Building a Better Binder for the Head-to-Tail Adaptor, One Step at a Time

Our target is the head-to-tail adaptor from Microbacteriaceae, possibly just one domain of it: MADIADFDLLVPIEEIQDITNSPLEKPLALSIAVIATDTVRDFCGWRIATPATETITVDGTGAGELFLPTMHIGNVDSVRLRDAEEDLDVDGYDWATHGTLDRLTGRWPRRRRAVSVTLTHGYAKCPGGIVQALQGAISRGTLAPAGGVTNESTLSAAVSYSRASAGGPAAGLMFLPHELAFLEAHRIPR

The binder we start from is a 63-residue minibinder: DEEREYLRKQMREIERIFDEFEEFADNFNEDDPEDLRLLRVNYPNYLKAKKLYYAIREELRKA

Here is the predicted structure of the unmutated complex.
Amino acid sequence: MADIADFDLLVPIEEIQDITNSPLEKPLALSIAVIATDTVRDFCGWRIATPATETITVDGTGAGELFLPTMHIGNVDSVRLRDAEEDLDVDGYDWATHGTLDRLTGRWPRRRRAVSVTLTHGYAKCPGGIVQALQGAISRGTLAPAGGVTNESTLSAAVSYSRASAGGPAAGLMFLPHELAFLEAHRIPR
Amino acid sequence: DEEREYLRKQMREIERIFDEFEEFADNFNEDDPEDLRLLRVNYPNYLKAKKLYYAIREELRKA
Repeated sequence: MADIADFDLLVPIEEIQDITNSPLEKPLALSIAVIATDTVRDFCGWRIATPATETITVDGTGAGELFLPTMHIGNVDSVRLRDAEEDLDVDGYDWATHGTLDRLTGRWPRRRRAVSVTLTHGYAKCPGGIVQALQGAISRGTLAPAGGVTNESTLSAAVSYSRASAGGPAAGLMFLPHELAFLEAHRIPR
Repeated sequence: DEEREYLRKQMREIERIFDEFEEFADNFNEDDPEDLRLLRVNYPNYLKAKKLYYAIREELRKA
């Protein structure tokens, strides 16, 4: 069957307590966990958890600091300037956990798509407040009445997420106010 | 210069506030009325700190 790693979830499904013990609820719980993971990442504006390596291209600032769309850097593997044939010397930059990349030998170019950063980022363990939010969302979704698996109930949920993605707060439809407060703690403002 | 370093120092101080709120969130019990009351106190303070943090980031980005 599908491995938890195959779905790139924020937490292993077995950390989501009793709701994963029912054979009938297991596929539904996984589906909700996937949707909730996507919703959290959309709301917060970045990966959150677990660590992954990716390349992010950002505009250059013309300043000594560059701010990457992440709140937890584990490592910066490489940095390449636009149109360069080689990566920057690793002694030419440094980074801070909360998403700052400093140029040590000058300034970042003031140029669109000037800097491509390959980094490993994401919390090693999903923050506890977000874990609570995910458990709550999954519990509420899997405890729906038996009629909650009808096409009408599924369509209503799908329509709600579609509208939220297009112009409304998808997270506000899935999470309770205190859960949203914990998600907000890890949100990069637009 | 001195202004940029002052701003960076402010950012590091605010990051401590983020860490404190995260610790509160990690120990939060939604079934405990006292935790719900504490959230109503702690969350507005966190929001103010976060707004300041990202305003500082914008200042550093411009200069």

Every structure and every ranking in this talk is a computed estimate, and only experiments could confirm any of the binding.

Step 1. We begin with a single substitution, K50E, on the binder's second helix. In the starting design, which is our first reference, Lys50 forms a salt bridge with the target's Glu184, hydrogen-bonds to the backbone of target residues Glu184 and Arg187, and rests against target Pro189. With glutamate there, the design ranks worse, and the reference stays. The model no longer places the binder with confidence, so there are no new contacts to read. The likely reason is charge: a negative side chain would now face the target's own negative Glu184.

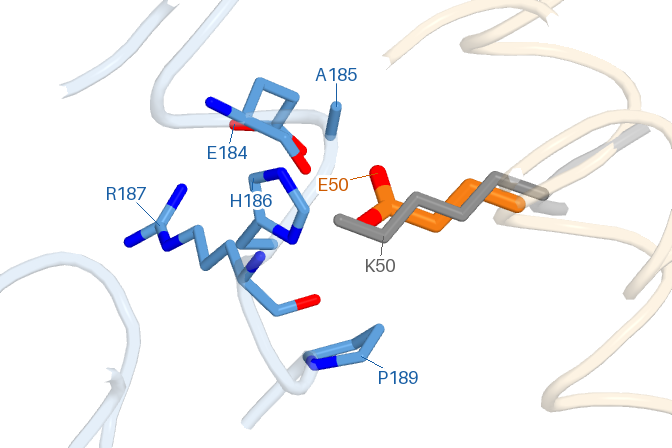
Close-up of K50E, laid onto the earlier design's pose, with the old side chain in gray, the new one in orange and target residues Glu184, Ala185, His186, Arg187 and Pro189 in blue. Here and below, any dashes link polar atoms that lie close in one sampled model; the text goes by what most predictions agree on, which may be fewer bonds.

Step 2. Now four substitutions go in together: E30D, Y46H, Y53H and Y54A. Glu30, in the loop between the helices, hydrogen-bonds to target His178, though target Glu179 sits close by with the same charge. The other three are on helix 2. Tyr46 contacts target Ala185 and hydrogen-bonds to its backbone, Tyr53 only grazes target His98, and Tyr54 lies against target Pro189. This set ranks worse than the reference, again without a dependable pose. Three aromatic tyrosines are lost or replaced at once, which may cost nonpolar contact, but nothing here separates one substitution from another.

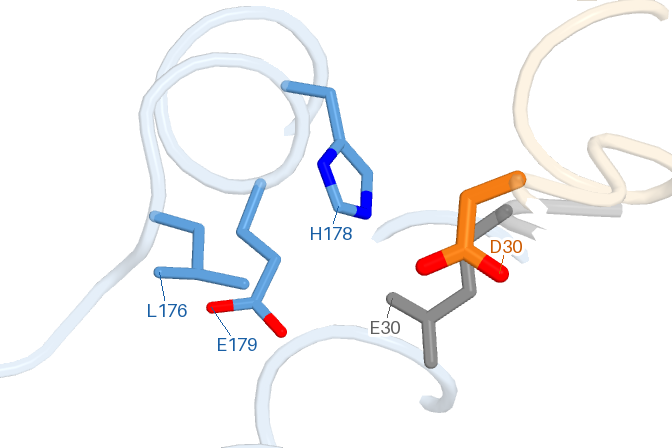
Close-up of E30D, laid onto the earlier design's pose, with target residues Leu176, His178 and Glu179.

Step 3. L47F puts a larger, aromatic side chain on helix 2, where Leu47 has only a slight contact with target Glu184. The ranking hardly moves, and the reference is kept. The predicted pose does differ, with Phe47 now lightly touching target His186 instead. One faint contact is exchanged for another, which may be why the extra size brings no benefit.

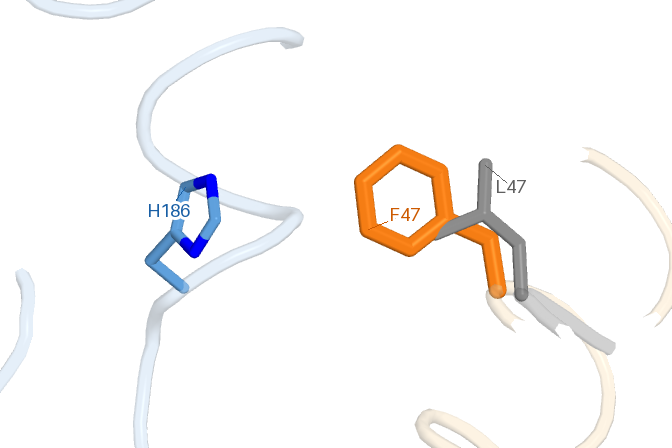
Close-up of L47F, with the old binder laid onto the new pose, showing target residue His186.

Step 4. Here we have E15K and A25V on helix 1, with L39K and K62L on helix 2. Glu15 sits against target His98, Ala25 against target Phe182 and Leu39 against target His178, while Lys62 is at the margin, just reaching target Arg110. Together they rank worse, and the reference holds. The variant's pose can't be trusted, so we have no contacts to compare. One suspect is L39K, which puts a charge where a nonpolar side chain had been, but the set doesn't isolate it.

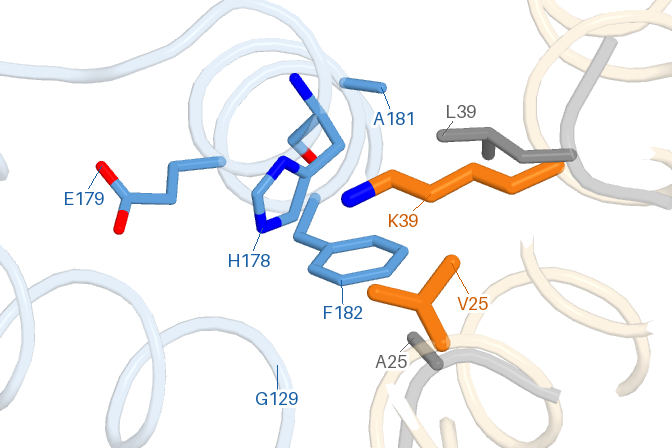
Close-up of A25V and L39K, laid onto the earlier design's pose, with target residues Gly129, His178, Glu179, Ala181 and Phe182.

Step 5. Another group of four: E15L, E22L and A25Q on helix 1, and L47I on helix 2. Glu15, Ala25 and Leu47 have the contacts we have just met. Glu22 touches target Pro127 and His186, and hydrogen-bonds to that histidine. What does the set do? It ranks about level with the reference, which therefore stays. Leu15 still meets target His98, and Ile47 still grazes target Glu184. Leu22 keeps Pro127 but gives up His186, while Gln25 picks up a hydrogen bond to that same histidine, another from its backbone to target Gln132, and contact with target Gly129 and Phe182. Binder Phe24 also reaches Phe182, whereas Lys50 leaves Pro189. The gains and losses plausibly offset each other.

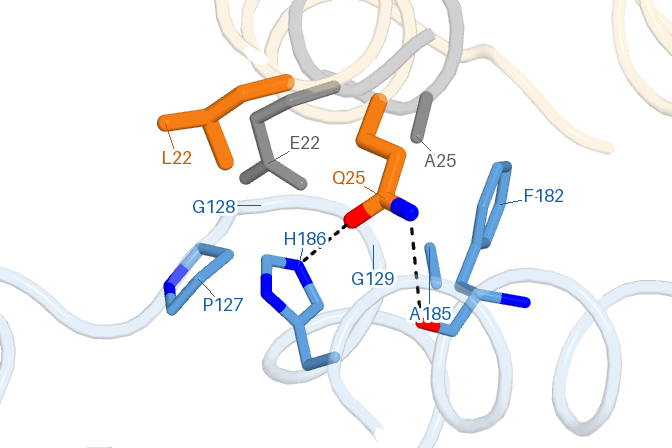
Close-up of A25Q and E22L, with target residues Pro127, Gly128, Gly129, Phe182, Ala185 and His186.

Step 6. Y53M stands alone, so it is easier to read. Tyr53, on helix 2, makes only a marginal contact with target His98. Even so, methionine ranks worse, with no reliable pose, and the reference is unchanged. So slight a contact doesn't explain the result. Losing the aromatic ring may matter in some way that the contacts don't show.

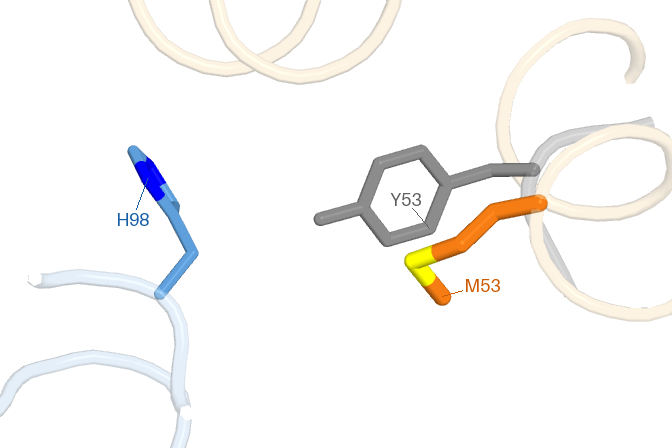
Close-up of Y53M, with target residue His98.

Step 7. Four more arrive at once: R8Q, F21I and A25S on helix 1, and R57S on helix 2. Arg8 forms a salt bridge with target Glu65. Phe21 packs against target Phe182 and Ala185, Ala25 also meets Phe182, and Arg57 lies along target Phe67. The combination ranks worse, its pose is uncertain, and we keep the reference. Neutral glutamine can't form Arg8's salt bridge, which may contribute, but the other three changes are tangled up with it.

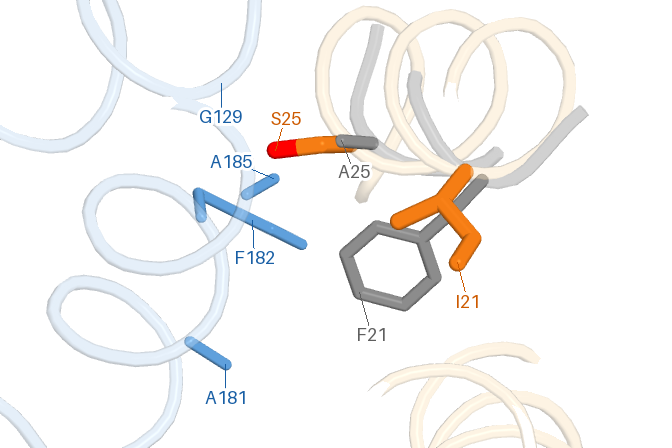
Close-up of A25S and F21I, laid onto the earlier design's pose, with target residues Gly129, Ala181, Phe182 and Ala185.

Step 8. We return to position 8 with a gentler substitution, R8K, which exchanges one positive side chain for another opposite target Glu65. This one ranks better, and it becomes the new reference. Lys8 keeps the salt bridge and also packs against Glu65. Elsewhere, binder Phe18 now meets target His98, Glu22 meets target Tyr123, and Lys50 gains a hydrogen bond to the backbone of target Ala185. Keeping the positive charge probably preserves the pairing, and the added contacts may account for the rise.

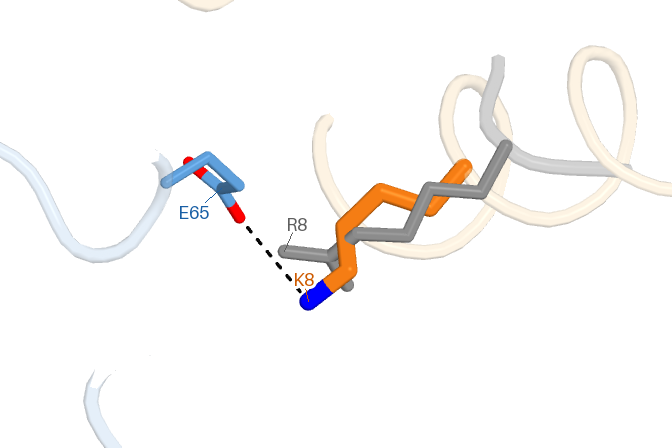
Close-up of R8K, with target residue Glu65.

Step 9. Y54F removes only a hydroxyl from a helix 2 residue that rests on target Pro189. The two designs rank about the same, so the R8K design remains the reference. Phe54 touches target Ile188 as well as Pro189. Phe18 moves from target His98 to target Met71, and Lys50 trades its hydrogen bond at Ala185 for a salt bridge with Glu184. The aromatic ring seems to be what counts against this nonpolar patch, with the hydroxyl adding little.

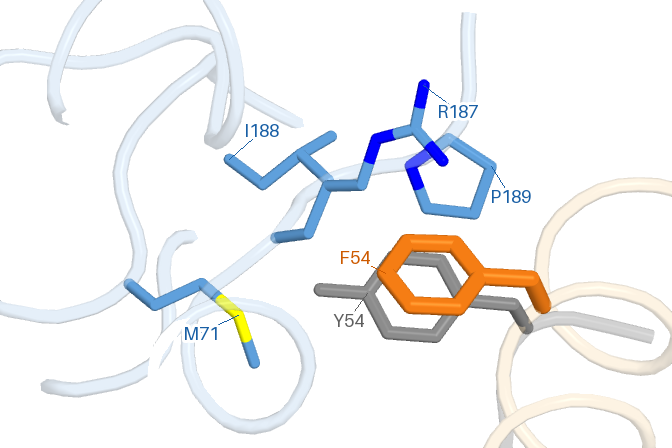
Close-up of Y54F, with target residues Met71, Arg187, Ile188 and Pro189.

Step 10. R4F goes in near the start of helix 1, where Arg4 forms a salt bridge with target Glu65, the same residue that Lys8 engages. Phenylalanine ranks worse here, and we hold on to the reference. No trustworthy pose comes back. An uncharged ring can't replace a salt bridge, which is a reasonable explanation for the drop.

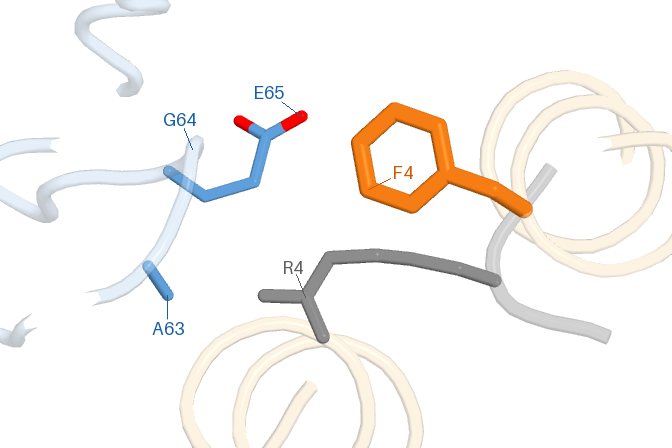
Close-up of R4F, with target residues Ala63, Gly64 and Glu65.

Step 11. Position 4 changes again, this time in company: R4E and E15Y on helix 1, L39Y and R57W on helix 2. In the reference, Arg4 pairs with target Glu65, Glu15 sits on target His98, Leu39 packs against target His178 and Phe182, and Arg57 covers target Phe67. The set ranks far worse, leaving the reference alone and the pose unresolved. R4E would put like charges face to face at Glu65, a likely contributor, though the drop belongs to all four together.

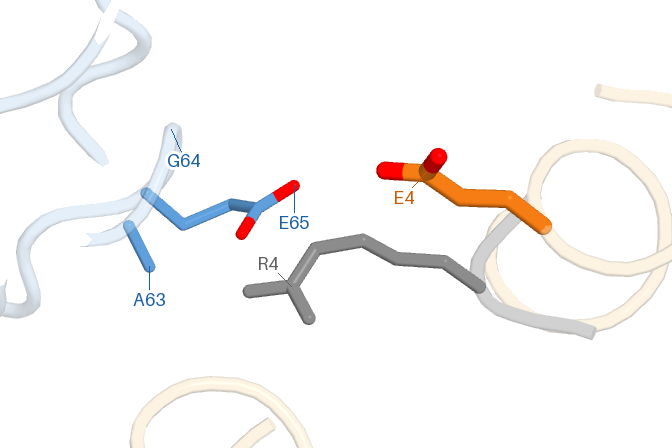
Close-up of R4E, laid onto the earlier design's pose, with target residues Ala63, Gly64 and Glu65.

Step 12. F21Y adds a single hydroxyl to helix 1's Phe21, which packs against target Phe182 and Ala185. It ranks worse, and the reference stands. Tyr21 still meets Ala185 but no longer Phe182. A polar group probably fits poorly in this nonpolar spot.

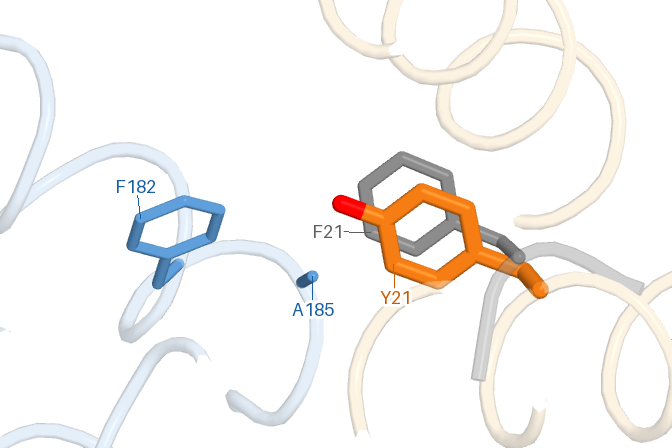
Close-up of F21Y, with target residues Phe182 and Ala185.

Step 13. D26M, near the end of helix 1, replaces a charged side chain with a nonpolar one. Asp26 hydrogen-bonds to the backbone of target Gly128. Methionine ranks far better, and the design carrying it is our new reference. Met26 spreads over target Tyr123, Lys125 and Pro127, while a backbone-to-backbone hydrogen bond still links it to Gly128. Binder Met11 now packs on target Phe67, Asn27 hydrogen-bonds to target Lys125, and Asn29 to target Gln132. The larger nonpolar side chain likely covers surface that aspartate left open.

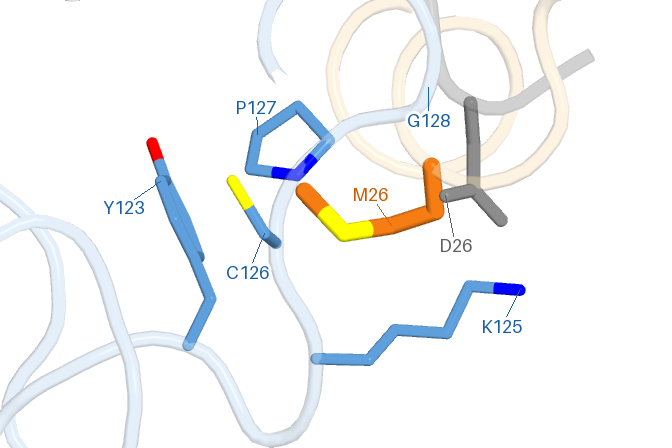
Close-up of D26M, with target residues Tyr123, Lys125, Cys126, Pro127 and Gly128.

Step 14. F18M swaps an aromatic side chain on helix 1 for a flexible one. Phe18 packs on target His98. The variant ranks worse, so the D26M design stays in place. Met18 still touches His98, but the pose shifts. Lys50 gains contacts with target Met71, Tyr123 and His186, while Met11 loses Phe67, Phe21 loses Ala185 and Glu22 loses Tyr123. An aromatic ring may simply suit His98 better than methionine does.

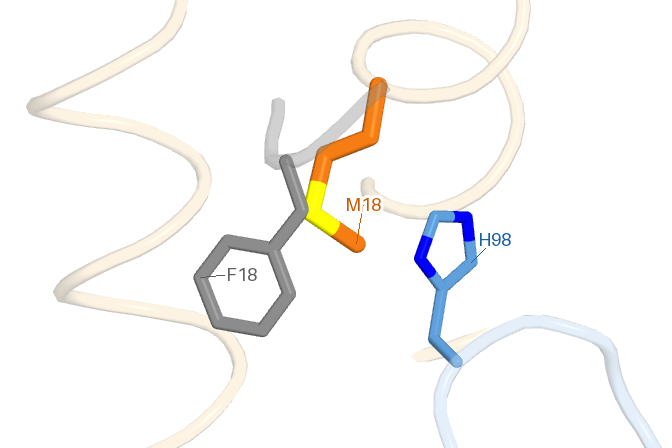
Close-up of F18M, with target residue His98.

Step 15. Four substitutions again: M11A and A25I on helix 1, K50M on helix 2, and A63G at the very end. Met11 packs on target Phe67, and Ala25 shares a backbone-to-backbone hydrogen bond with target Gly128. Lys50 hydrogen-bonds to the backbone of target Glu184, Ala185 and Arg187 and touches Pro189. Ala63's backbone hydrogen-bonds to target Arg110. This set ranks far worse, with no dependable pose, and the reference survives. Methionine at 50 can't make lysine's side-chain hydrogen bonds, which probably hurts, but the blame can't be divided.

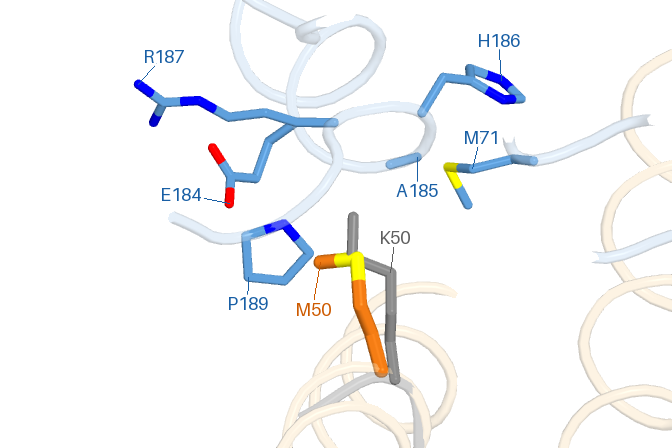
Close-up of K50M, laid onto the earlier design's pose, with target residues Met71, Glu184, Ala185, His186, Arg187 and Pro189.

Step 16. The group here is E22D on helix 1, F28L in the loop, and Y43L and R61L on helix 2. Glu22 hydrogen-bonds to target His98 and touches Tyr123. Phe28 packs on target Phe182. Tyr43 contacts target Ala181 and Ala185 and hydrogen-bonds to the backbone of Ala181, while Arg61 only brushes target Phe67. Together they rank better and become the reference. Asp22 keeps Tyr123, Leu28 moves to target Gly128, Leu43 keeps Ala181, and Leu61 packs on target Thr61 and Phe67. Met26 now meets target Ala124 but gives up Lys125, Pro127 and its backbone bond to Gly128. Ala25 reaches Pro127, and Glu30 reaches target Val131. Leucine at 61 may help by offering a nonpolar surface to Phe67, though the gain belongs to the whole set.

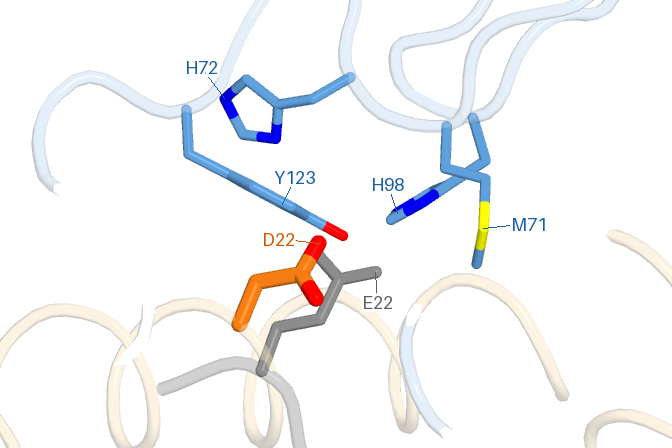
Close-up of E22D, with target residues Met71, His72, His98 and Tyr123.

That last design is the best overall, and it ranks far better than the one we started with: DEEREYLKKQMREIERIFDEFDEFAMNLNEDDPEDLRLLRVNLPNYLKAKKLYYAIREELLKA

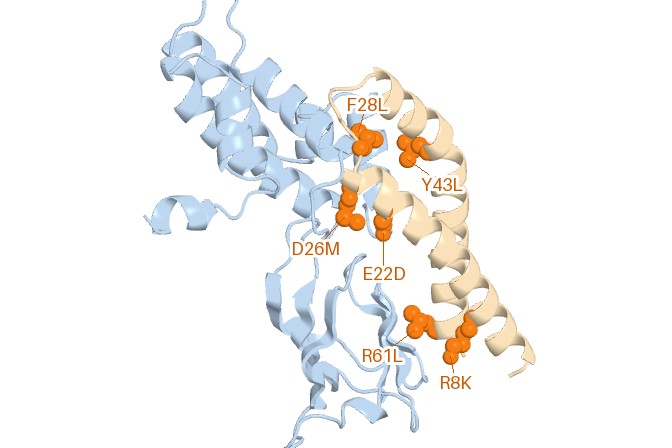
The whole final complex, with the target in pale blue, the binder in pale orange, and the side chains that differ from the start as orange spheres.

So what does this target want from a binder? The predictions favor positive charge at positions 4 and 8, facing target Glu65, with lysine ahead of arginine at 8. Position 50 also favors lysine, among the backbone groups around target Glu184 to Arg187. Glutamate does worse there on its own, and methionine falls within a failing set.

Along helix 1, phenylalanine is favored at 18 and 21, beside target His98 and Ala185. Methionine at 26, near Tyr123, brings the clearest gain from any single substitution. On helix 2, position 54 wants an aromatic ring, and either tyrosine or phenylalanine will do. Tyrosine at 53 is worth keeping, even though its contacts don't say why. Position 47 is forgiving among nonpolar side chains.

Other lessons are softer. Leucines at 28, 43 and 61 and aspartate at 22 arrive together, so their separate worth is unknown. Changes at 39, 46 and 57 appear only in sets that rank worse, which is a reason for caution, not proof. Above all, the predictions advise against negative charge near target Glu65 or Glu184, and against an added hydroxyl at position 21.